Designing a nanobody against a putative sensory transduction regulator

A valine sits on a short loop between two aspartates, a hydrophobic side chain in acidic surroundings. It marks the site studied here, on a putative sensory transduction regulator from Alphaproteobacteria. Every structure and binding outcome described below was predicted by computation, and none was measured in an assay.

The target sequence, which may be one domain of the protein: MKALSFALVAAFLPLPALAQTIGNSTAEAPLIKASAPEDVASEMQRLGYRAQLTTDNVGDPQIKSAAGGSNFLVWFYDCQDGNECGSIQFSVGFDTPSGLDLAVANEWNQQNRYGKAHLDDERDPYVQMDIAINGGMSPELFADNLKLWEDIVARFKQHIDW

The starting nanobody: EVQLLESGGGLVQPGGSLRLSCAASGRTFNTYAMAWFRQAPGKERELVSEILHNGNINYADSVKGRFTISRDNSKNTLYLQMNSLKPEDTAVYYCNALTKGPGRISDYWGQGTLVTVSS

Folding the sequences together gives this model.
Amino acid sequence: MKALSFALVAAFLPLPALAQTIGNSTAEAPLIKASAPEDVASEMQRLGYRAQLTTDNVGDPQIKSAAGGSNFLVWFYDCQDGNECGSIQFSVGFDTPSGLDLAVANEWNQQNRYGKAHLDDERDPYVQMDIAINGGMSPELFADNLKLWEDIVARFKQHIDW
Amino acid sequence: EVQLLESGGGLVQPGGSLRLSCAASGRTFNTYAMAWFRQAPGKERELVSEILHNGNINYADSVKGRFTISRDNSKNTLYLQMNSLKPEDTAVYYCNALTKGPGRISDYWGQGTLVTVSS
């Protein structure tokens, strides 16, 4: 009789703590924030992308990465002295021998919902994707945006005949 | 594209004062920093002072307490008030704007204005 009170009932009723340990750890994964650039780089690495955290020429965070067979940069914006950044942009440019026709960029923008294209002053093409991080992004949504970006890069390279 | 036009240079005696102006025009809304640089004959161009977009100001040690940088955003104009001028302040003074646009950081330079400090 005393064995029942010991082992079976009291020991296995920490349901709140047990459920809290299992459910909460998966449901409460940290948000990805532009204010934590090391966390952005670490999450990119966890997802299988190269991510080297560095700084740009004005002292804001920057990440060097690769996707879709090309090197790209993650730019950070809305920063205060290189800190407390509010948003990020994925950006890639292609150094073409003679530049492209402006119509190439316009055709991309007409045909695609994501990834804005432009040509620089040498008429070299760029494609960029801004990510509005309003107080953070779930790891799953961040992964979806990286997958979308990888597809954009691959499709843009085909579009510009790269 | 940002265009920068300096003015206010000239000949002044040691201990005198000058005020340099730099009028900025074009796409100035992405300006991260504005600065004054100078280049004396036979020397490398050096930073004199800068204003960051957040209002933070830096001075070269050689000009602290003598020079004052300021900005009038309503006129898109950068100023350098130079007091207690010395012969070693003789240089061409350049205005610089550093912009951070979407996926790009760019430098813009004015043509410079000559400051000569001599008796």

Numbering runs sequentially along each chain and follows no antibody scheme. The valine is target V58, and the aspartates are D56 and D60. In the starting model, binder Y32, L98 and I105 lay against V58, while binder K100 formed salt bridges with the aspartates. The backbone of binder G101, P102 and G103, in the CDR3 loop, hydrogen-bonded to a strand surface bearing target Y77, Q89 and Q128. In CDR2, binder N54 and N56 hydrogen-bonded to target D81.

All mutations were in the binder. Each mutant was made from, and compared with, the best design up to that point, called the baseline.

The first mutant carried G103R, and predicted affinity fell sharply. The glycine backbone had hydrogen-bonded to target Y77 and Q89, but the mutant could not be placed reliably on the target. Glycine allows a close approach and backbone angles that other residues resist, and a long arginine probably interfered with one or both.

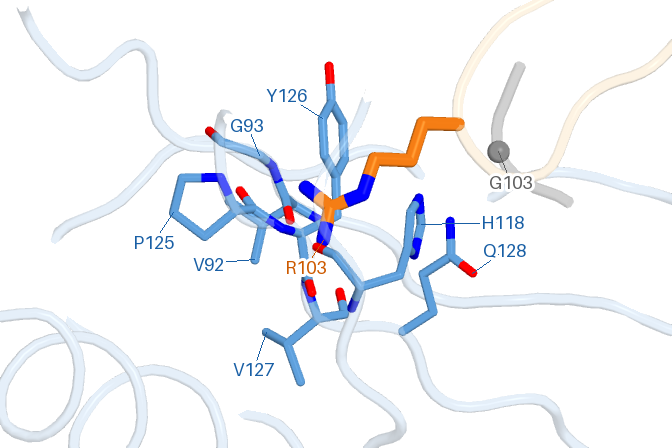
G103R laid onto the baseline pose, with the old residue in gray, the new side chain in orange and target residues, including H118, Y126 and Q128, in blue. Dashes in these pictures mark polar contacts in a single prediction; the text counts only contacts that most of the models share.

G103I also brought a large fall in predicted affinity. Again no dependable binding mode emerged. Isoleucine is uncharged and branches next to the backbone, so its failure alongside arginine pointed to a problem of space or loop shape more than of charge.

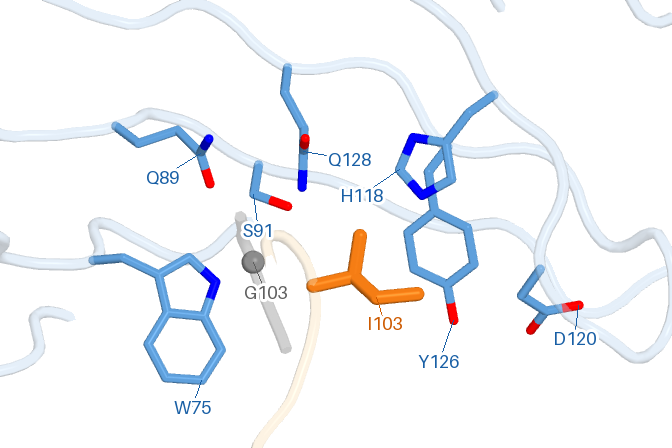
G103I, with target residues including W75, Q89, H118 and Q128.

With K100D, predicted affinity dropped steeply. Besides pairing with target D56 and D60, the lysine had hydrogen-bonded to the backbone of F76 and rested against Y77. The mutant's position was uncertain, but aspartate would be expected to lose that reach and to bring a negative charge toward an already acidic patch.

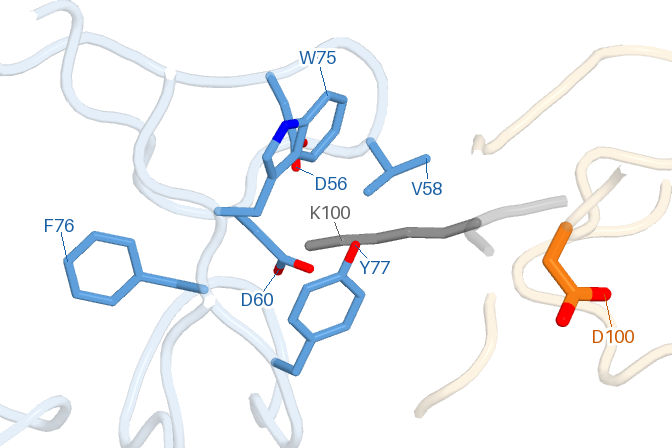
K100D superimposed on the baseline pose, with target residues including D56, D60, F76 and Y77.

Combining L52F with G101P lowered predicted affinity. Binder L52 had only grazed target D81, and the backbone of binder G101 had hydrogen-bonded to target Y77. The new model was too uncertain to show what replaced these contacts. Proline restricts the backbone and lacks an amide hydrogen, while phenylalanine adds bulk, so either mutation could have been responsible.

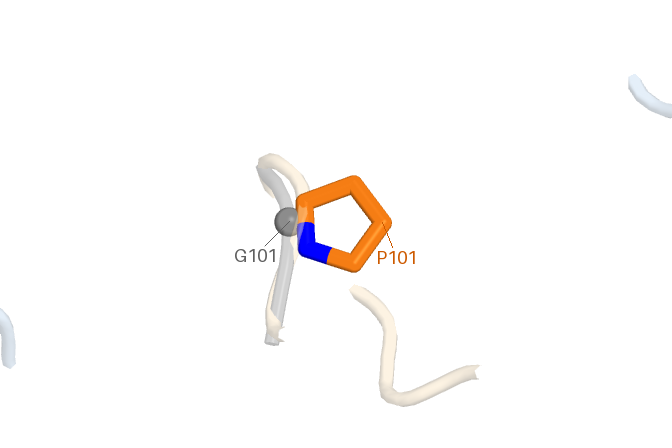
G101P, with no target residue near enough to be drawn.

The pair N54G and P102R sent predicted affinity far below the baseline. No credible complex was found. Glycine removed the amide side chain from a residue that had bonded to target D81, and arginine replaced a rigid proline whose backbone had bonded to target Q128. A looser CDR2 and a crowded CDR3 were both plausible causes.

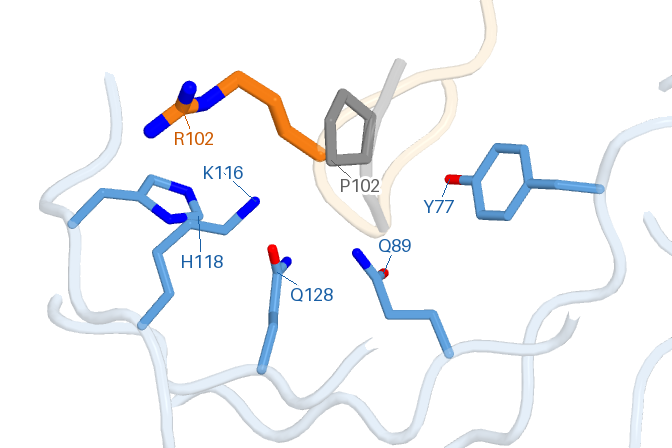
P102R, with target Y77, Q89, K116, H118 and Q128.

When K100Y was joined with G103S, predicted affinity fell heavily. The mutant had no well-defined placement. Tyrosine could not reproduce the lysine's salt bridges to target D56 and D60, and serine added a side chain where larger ones had already done harm. Whether serine alone would have been tolerated remained unknown.

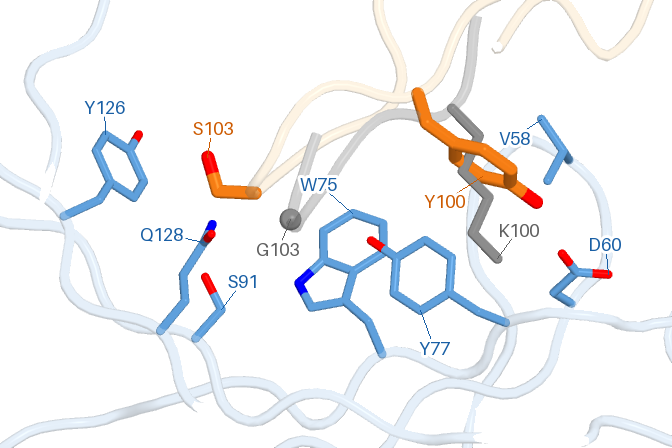
K100Y and G103S overlaid on the baseline pose, with target residues including D60, W75, Y77 and Q128.

G103E produced another steep fall in predicted affinity. The model gave no trustworthy account of the former backbone bonds to target Y77 and Q89. Positive, hydrophobic and negative side chains had now each failed as single mutations here, which suggested that the loop needed the smallness or flexibility of glycine itself.

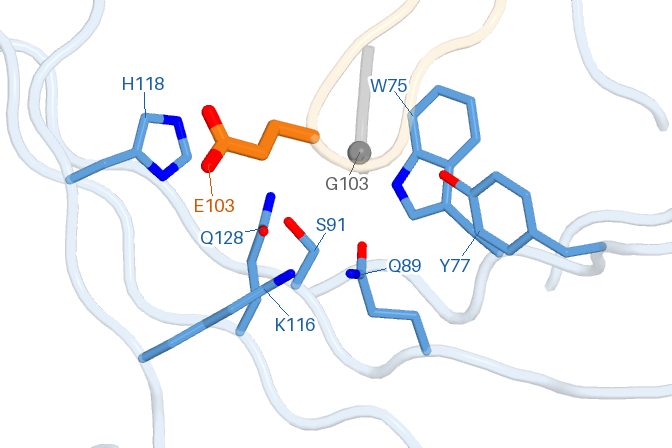
G103E placed on the baseline pose, with target residues including Y77, Q89, K116 and H118.

For Y32L with L98I, predicted affinity was much lower. Both original residues had leaned on target V58, and the mutant found no convincing orientation. Since both replacements were hydrophobic, greasiness alone seemed insufficient around this valine. The lost aromatic ring or the altered branching may have mattered, but their effects were not separated.

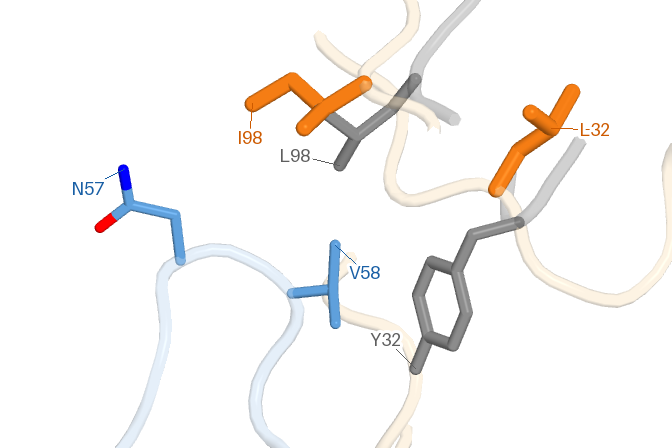
Y32L and L98I, with target N57 and V58.

G101M raised predicted affinity. Methionine kept the backbone hydrogen bond to target Y77 and made no new contact of its own. The gains appeared elsewhere: binder A33 settled against target V58, binder L52 met target G59, and binder H53 formed a backbone-to-backbone hydrogen bond with V58. Replacing a flexible glycine may have shifted how the loops sat, although the contacts did not reveal how. This mutant became the baseline.

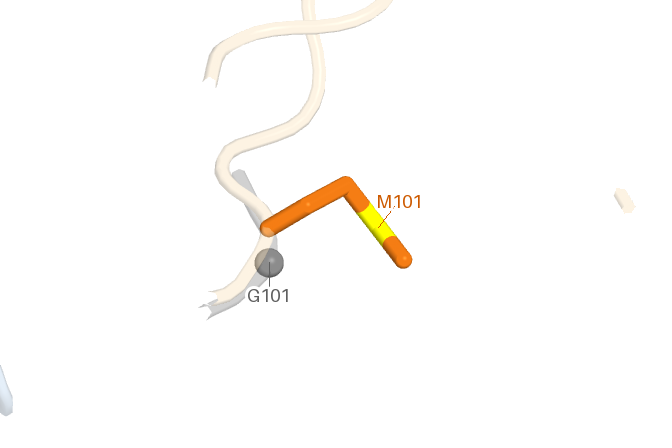
G101M, with no target residue within drawing distance.

On that background, L52I with R104N caused a large drop in predicted affinity. Binder L52 had been lying against target V58 and G59, whereas binder R104 only brushed target W75 and H118. No reliable complex remained to inspect. Isoleucine may have fitted the valine loop poorly, or losing a positive charge may have been costly on this acidic site.

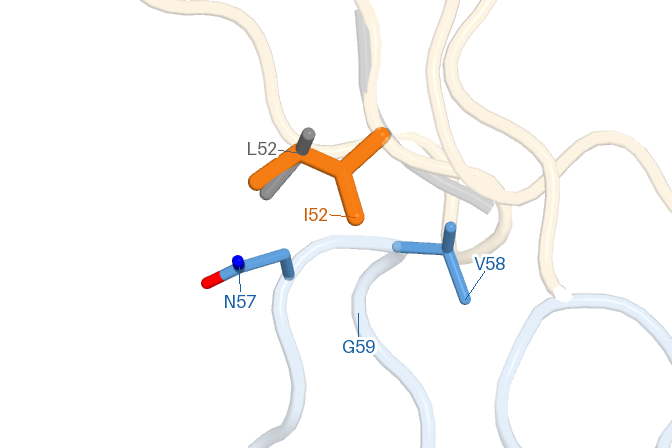
L52I laid onto the baseline pose, with target N57, V58 and G59.

With L98K and P102N, predicted affinity rose. Asparagine retained the backbone hydrogen bond to target Q128, added one to target Y77, and used its side chain to bond with target K116, something proline could not do. Lysine at 98 only skimmed target N57 and V58, where leucine had made firmer contact with the valine. Meanwhile binder K100 came against V58, and binder M101 lost its backbone bond to Y77. The asparagine's polar contacts offered the likelier explanation, though neither mutation was tested alone. Both were carried forward.

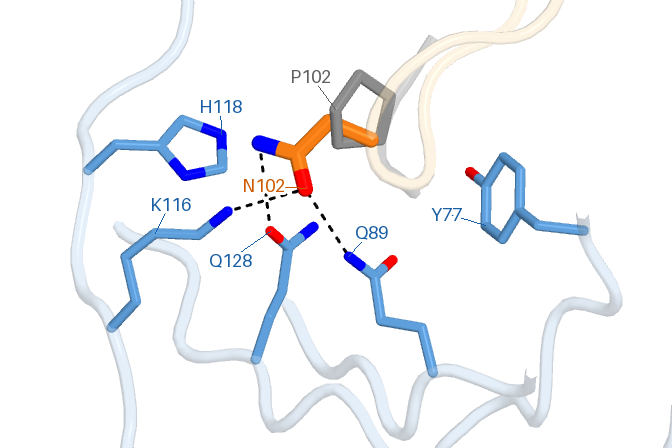
P102N, with target Y77, Q89, K116, H118 and Q128.

L52V together with N54M cut predicted affinity severely. In the baseline, both residues touched target G59, and N54 also hydrogen-bonded to its backbone. The mutant's binding mode was unresolved. A target glycine exposes backbone to its partner, and the shorter valine may have failed to reach it, while methionine lacked the amide to bond with it.

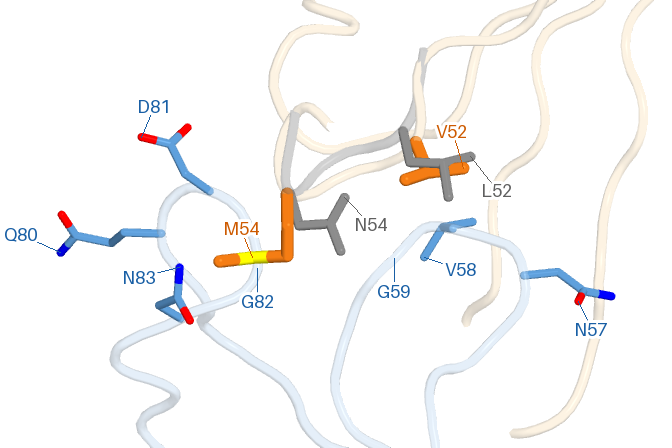
L52V and N54M superimposed on the baseline pose, with target residues including V58, G59 and D81.

H53R paired with I105Y gave a rise in predicted affinity. Histidine had hydrogen-bonded to target D60 and contacted target C79, D81 and G82. Arginine kept the backbone bond to target V58, lay against that residue, formed a salt bridge with D60 and bonded to the backbone of C79. Tyrosine preserved the isoleucine's packing with target N57, V58 and W75 and added a hydrogen bond to the N57 backbone. Binder L52 and K98 also closed in on V58, and binder K100 on D60. Each new side chain combined packing surface with a polar tip, which plausibly suited this mixed site. Both joined the baseline.

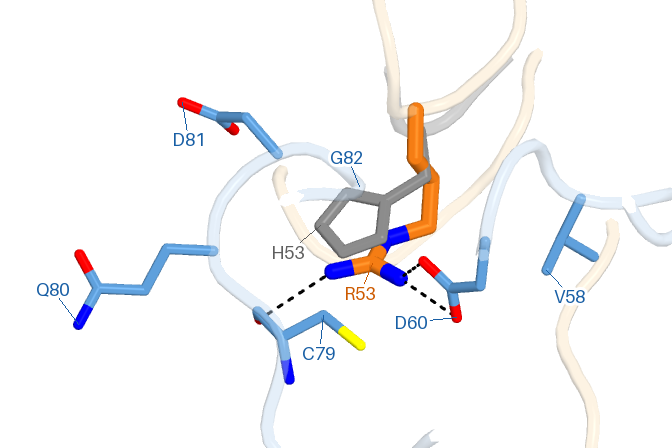
H53R, with target residues including V58, D60, C79 and D81.

The reversion Y105I, made with D107S, lowered predicted affinity. Isoleucine now made only glancing contact with target N57 and V58, without the tyrosine's hydrogen bond or its packing against target W75. Binder K98 gained a bond to the N57 backbone but lost its packing with V58, and binder K100 gained packing with target D56. Position 107 had no consistent target contact before or after. The result supported a role for the tyrosine, although an indirect effect of D107S could not be excluded.

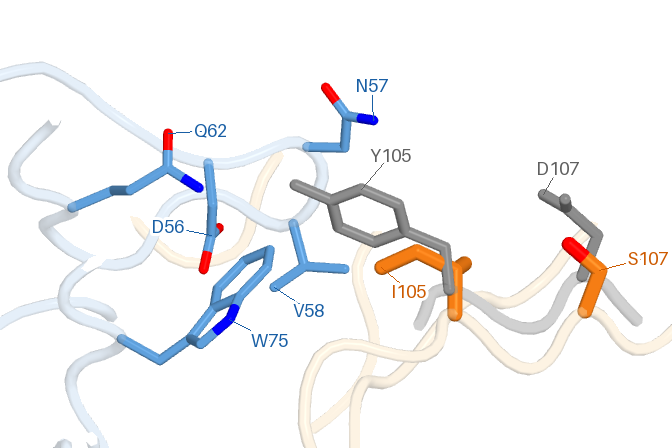
Y105I and D107S, with target D56, N57, V58, Q62 and W75.

The next mutant combined N54R with K98H, and its predicted affinity fell a long way. Binder N54 had sat against target G59 and hydrogen-bonded to its backbone, while binder K98 had lain along target N57 and V58. The model could not settle on a position for the mutant. Arginine may have been too large for the close approach to G59, even on an acidic site, or the histidine ring may have fitted less well than the flexible lysine. The two effects could not be told apart.

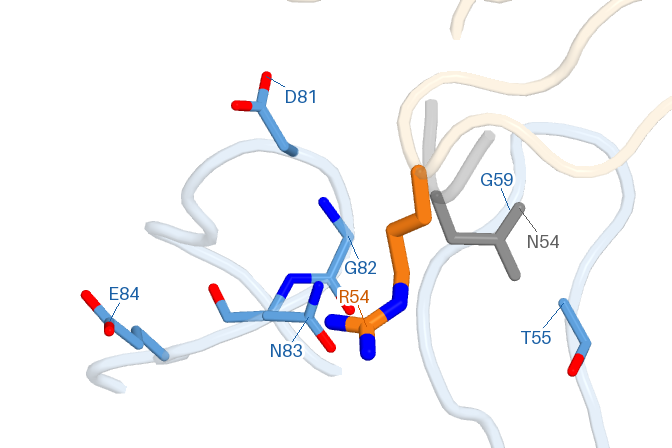
N54R laid onto the baseline pose, with target residues including G59, D81 and E84.

R104K left predicted affinity essentially unchanged. Arginine had rested against target D120, and lysine instead formed a salt bridge with target D121. One contact apparently compensated for the other, a reminder that a new salt bridge need not bring a net gain. The baseline kept its arginine.

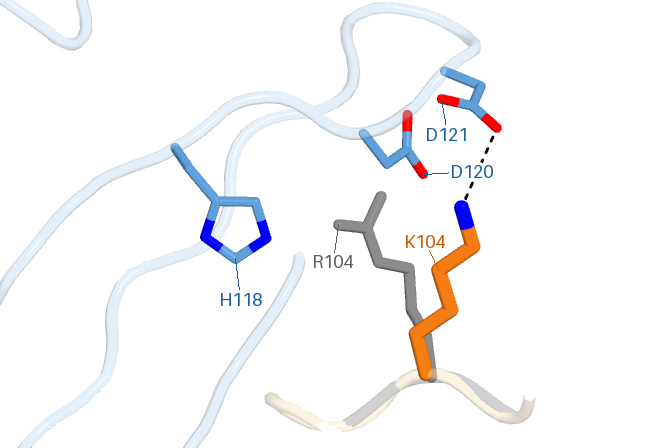
R104K, with target H118, D120 and D121.

The best design overall therefore carried H53R, L98K, G101M, P102N and I105Y. Its predicted affinity stood far above that of the starting nanobody, and its interface was modelled with confidence.

Its sequence: EVQLLESGGGLVQPGGSLRLSCAASGRTFNTYAMAWFRQAPGKERELVSEILRNGNINYADSVKGRFTISRDNSKNTLYLQMNSLKPEDTAVYYCNAKTKMNGRYSDYWGQGTLVTVSS

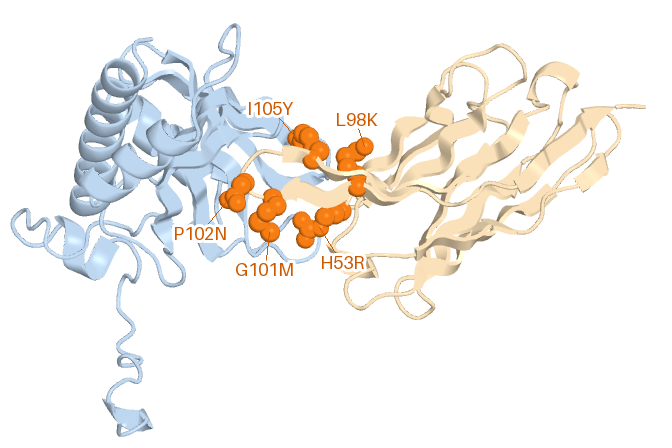
The whole final complex, with the target in pale blue, the binder in pale orange and the side chains changed by H53R, L98K, G101M, P102N and I105Y as orange spheres.

Taken together, the predictions favored a binder that surrounded target V58 and met the neighboring aspartates with long, positive side chains. Binder K100 paired with target D56 and D60, and binder R53 with D60. Binder A33, L52, K98 and Y105 supplied packing around the valine, while the amide of N54 and the hydroxyl of Y105 bonded to the backbone of that target loop. Against the target strands, the predictions favored glycine at binder position 103 and a small polar asparagine at 102, which between them engaged target Y77, Q89, K116 and Q128. Methionine was preferred to glycine at 101, apparently for indirect reasons, and either arginine or lysine served at 104.

The clearest things to avoid were an acidic residue at binder position 100 and a bulky side chain of any charge at 103. The predictions also disfavored every mutant that replaced binder Y32, L52 or N54, and those carrying isoleucine or histidine at 98, proline at 101, arginine at 102 or asparagine at 104. Those warnings were less certain, because each of these mutations was tested only alongside another.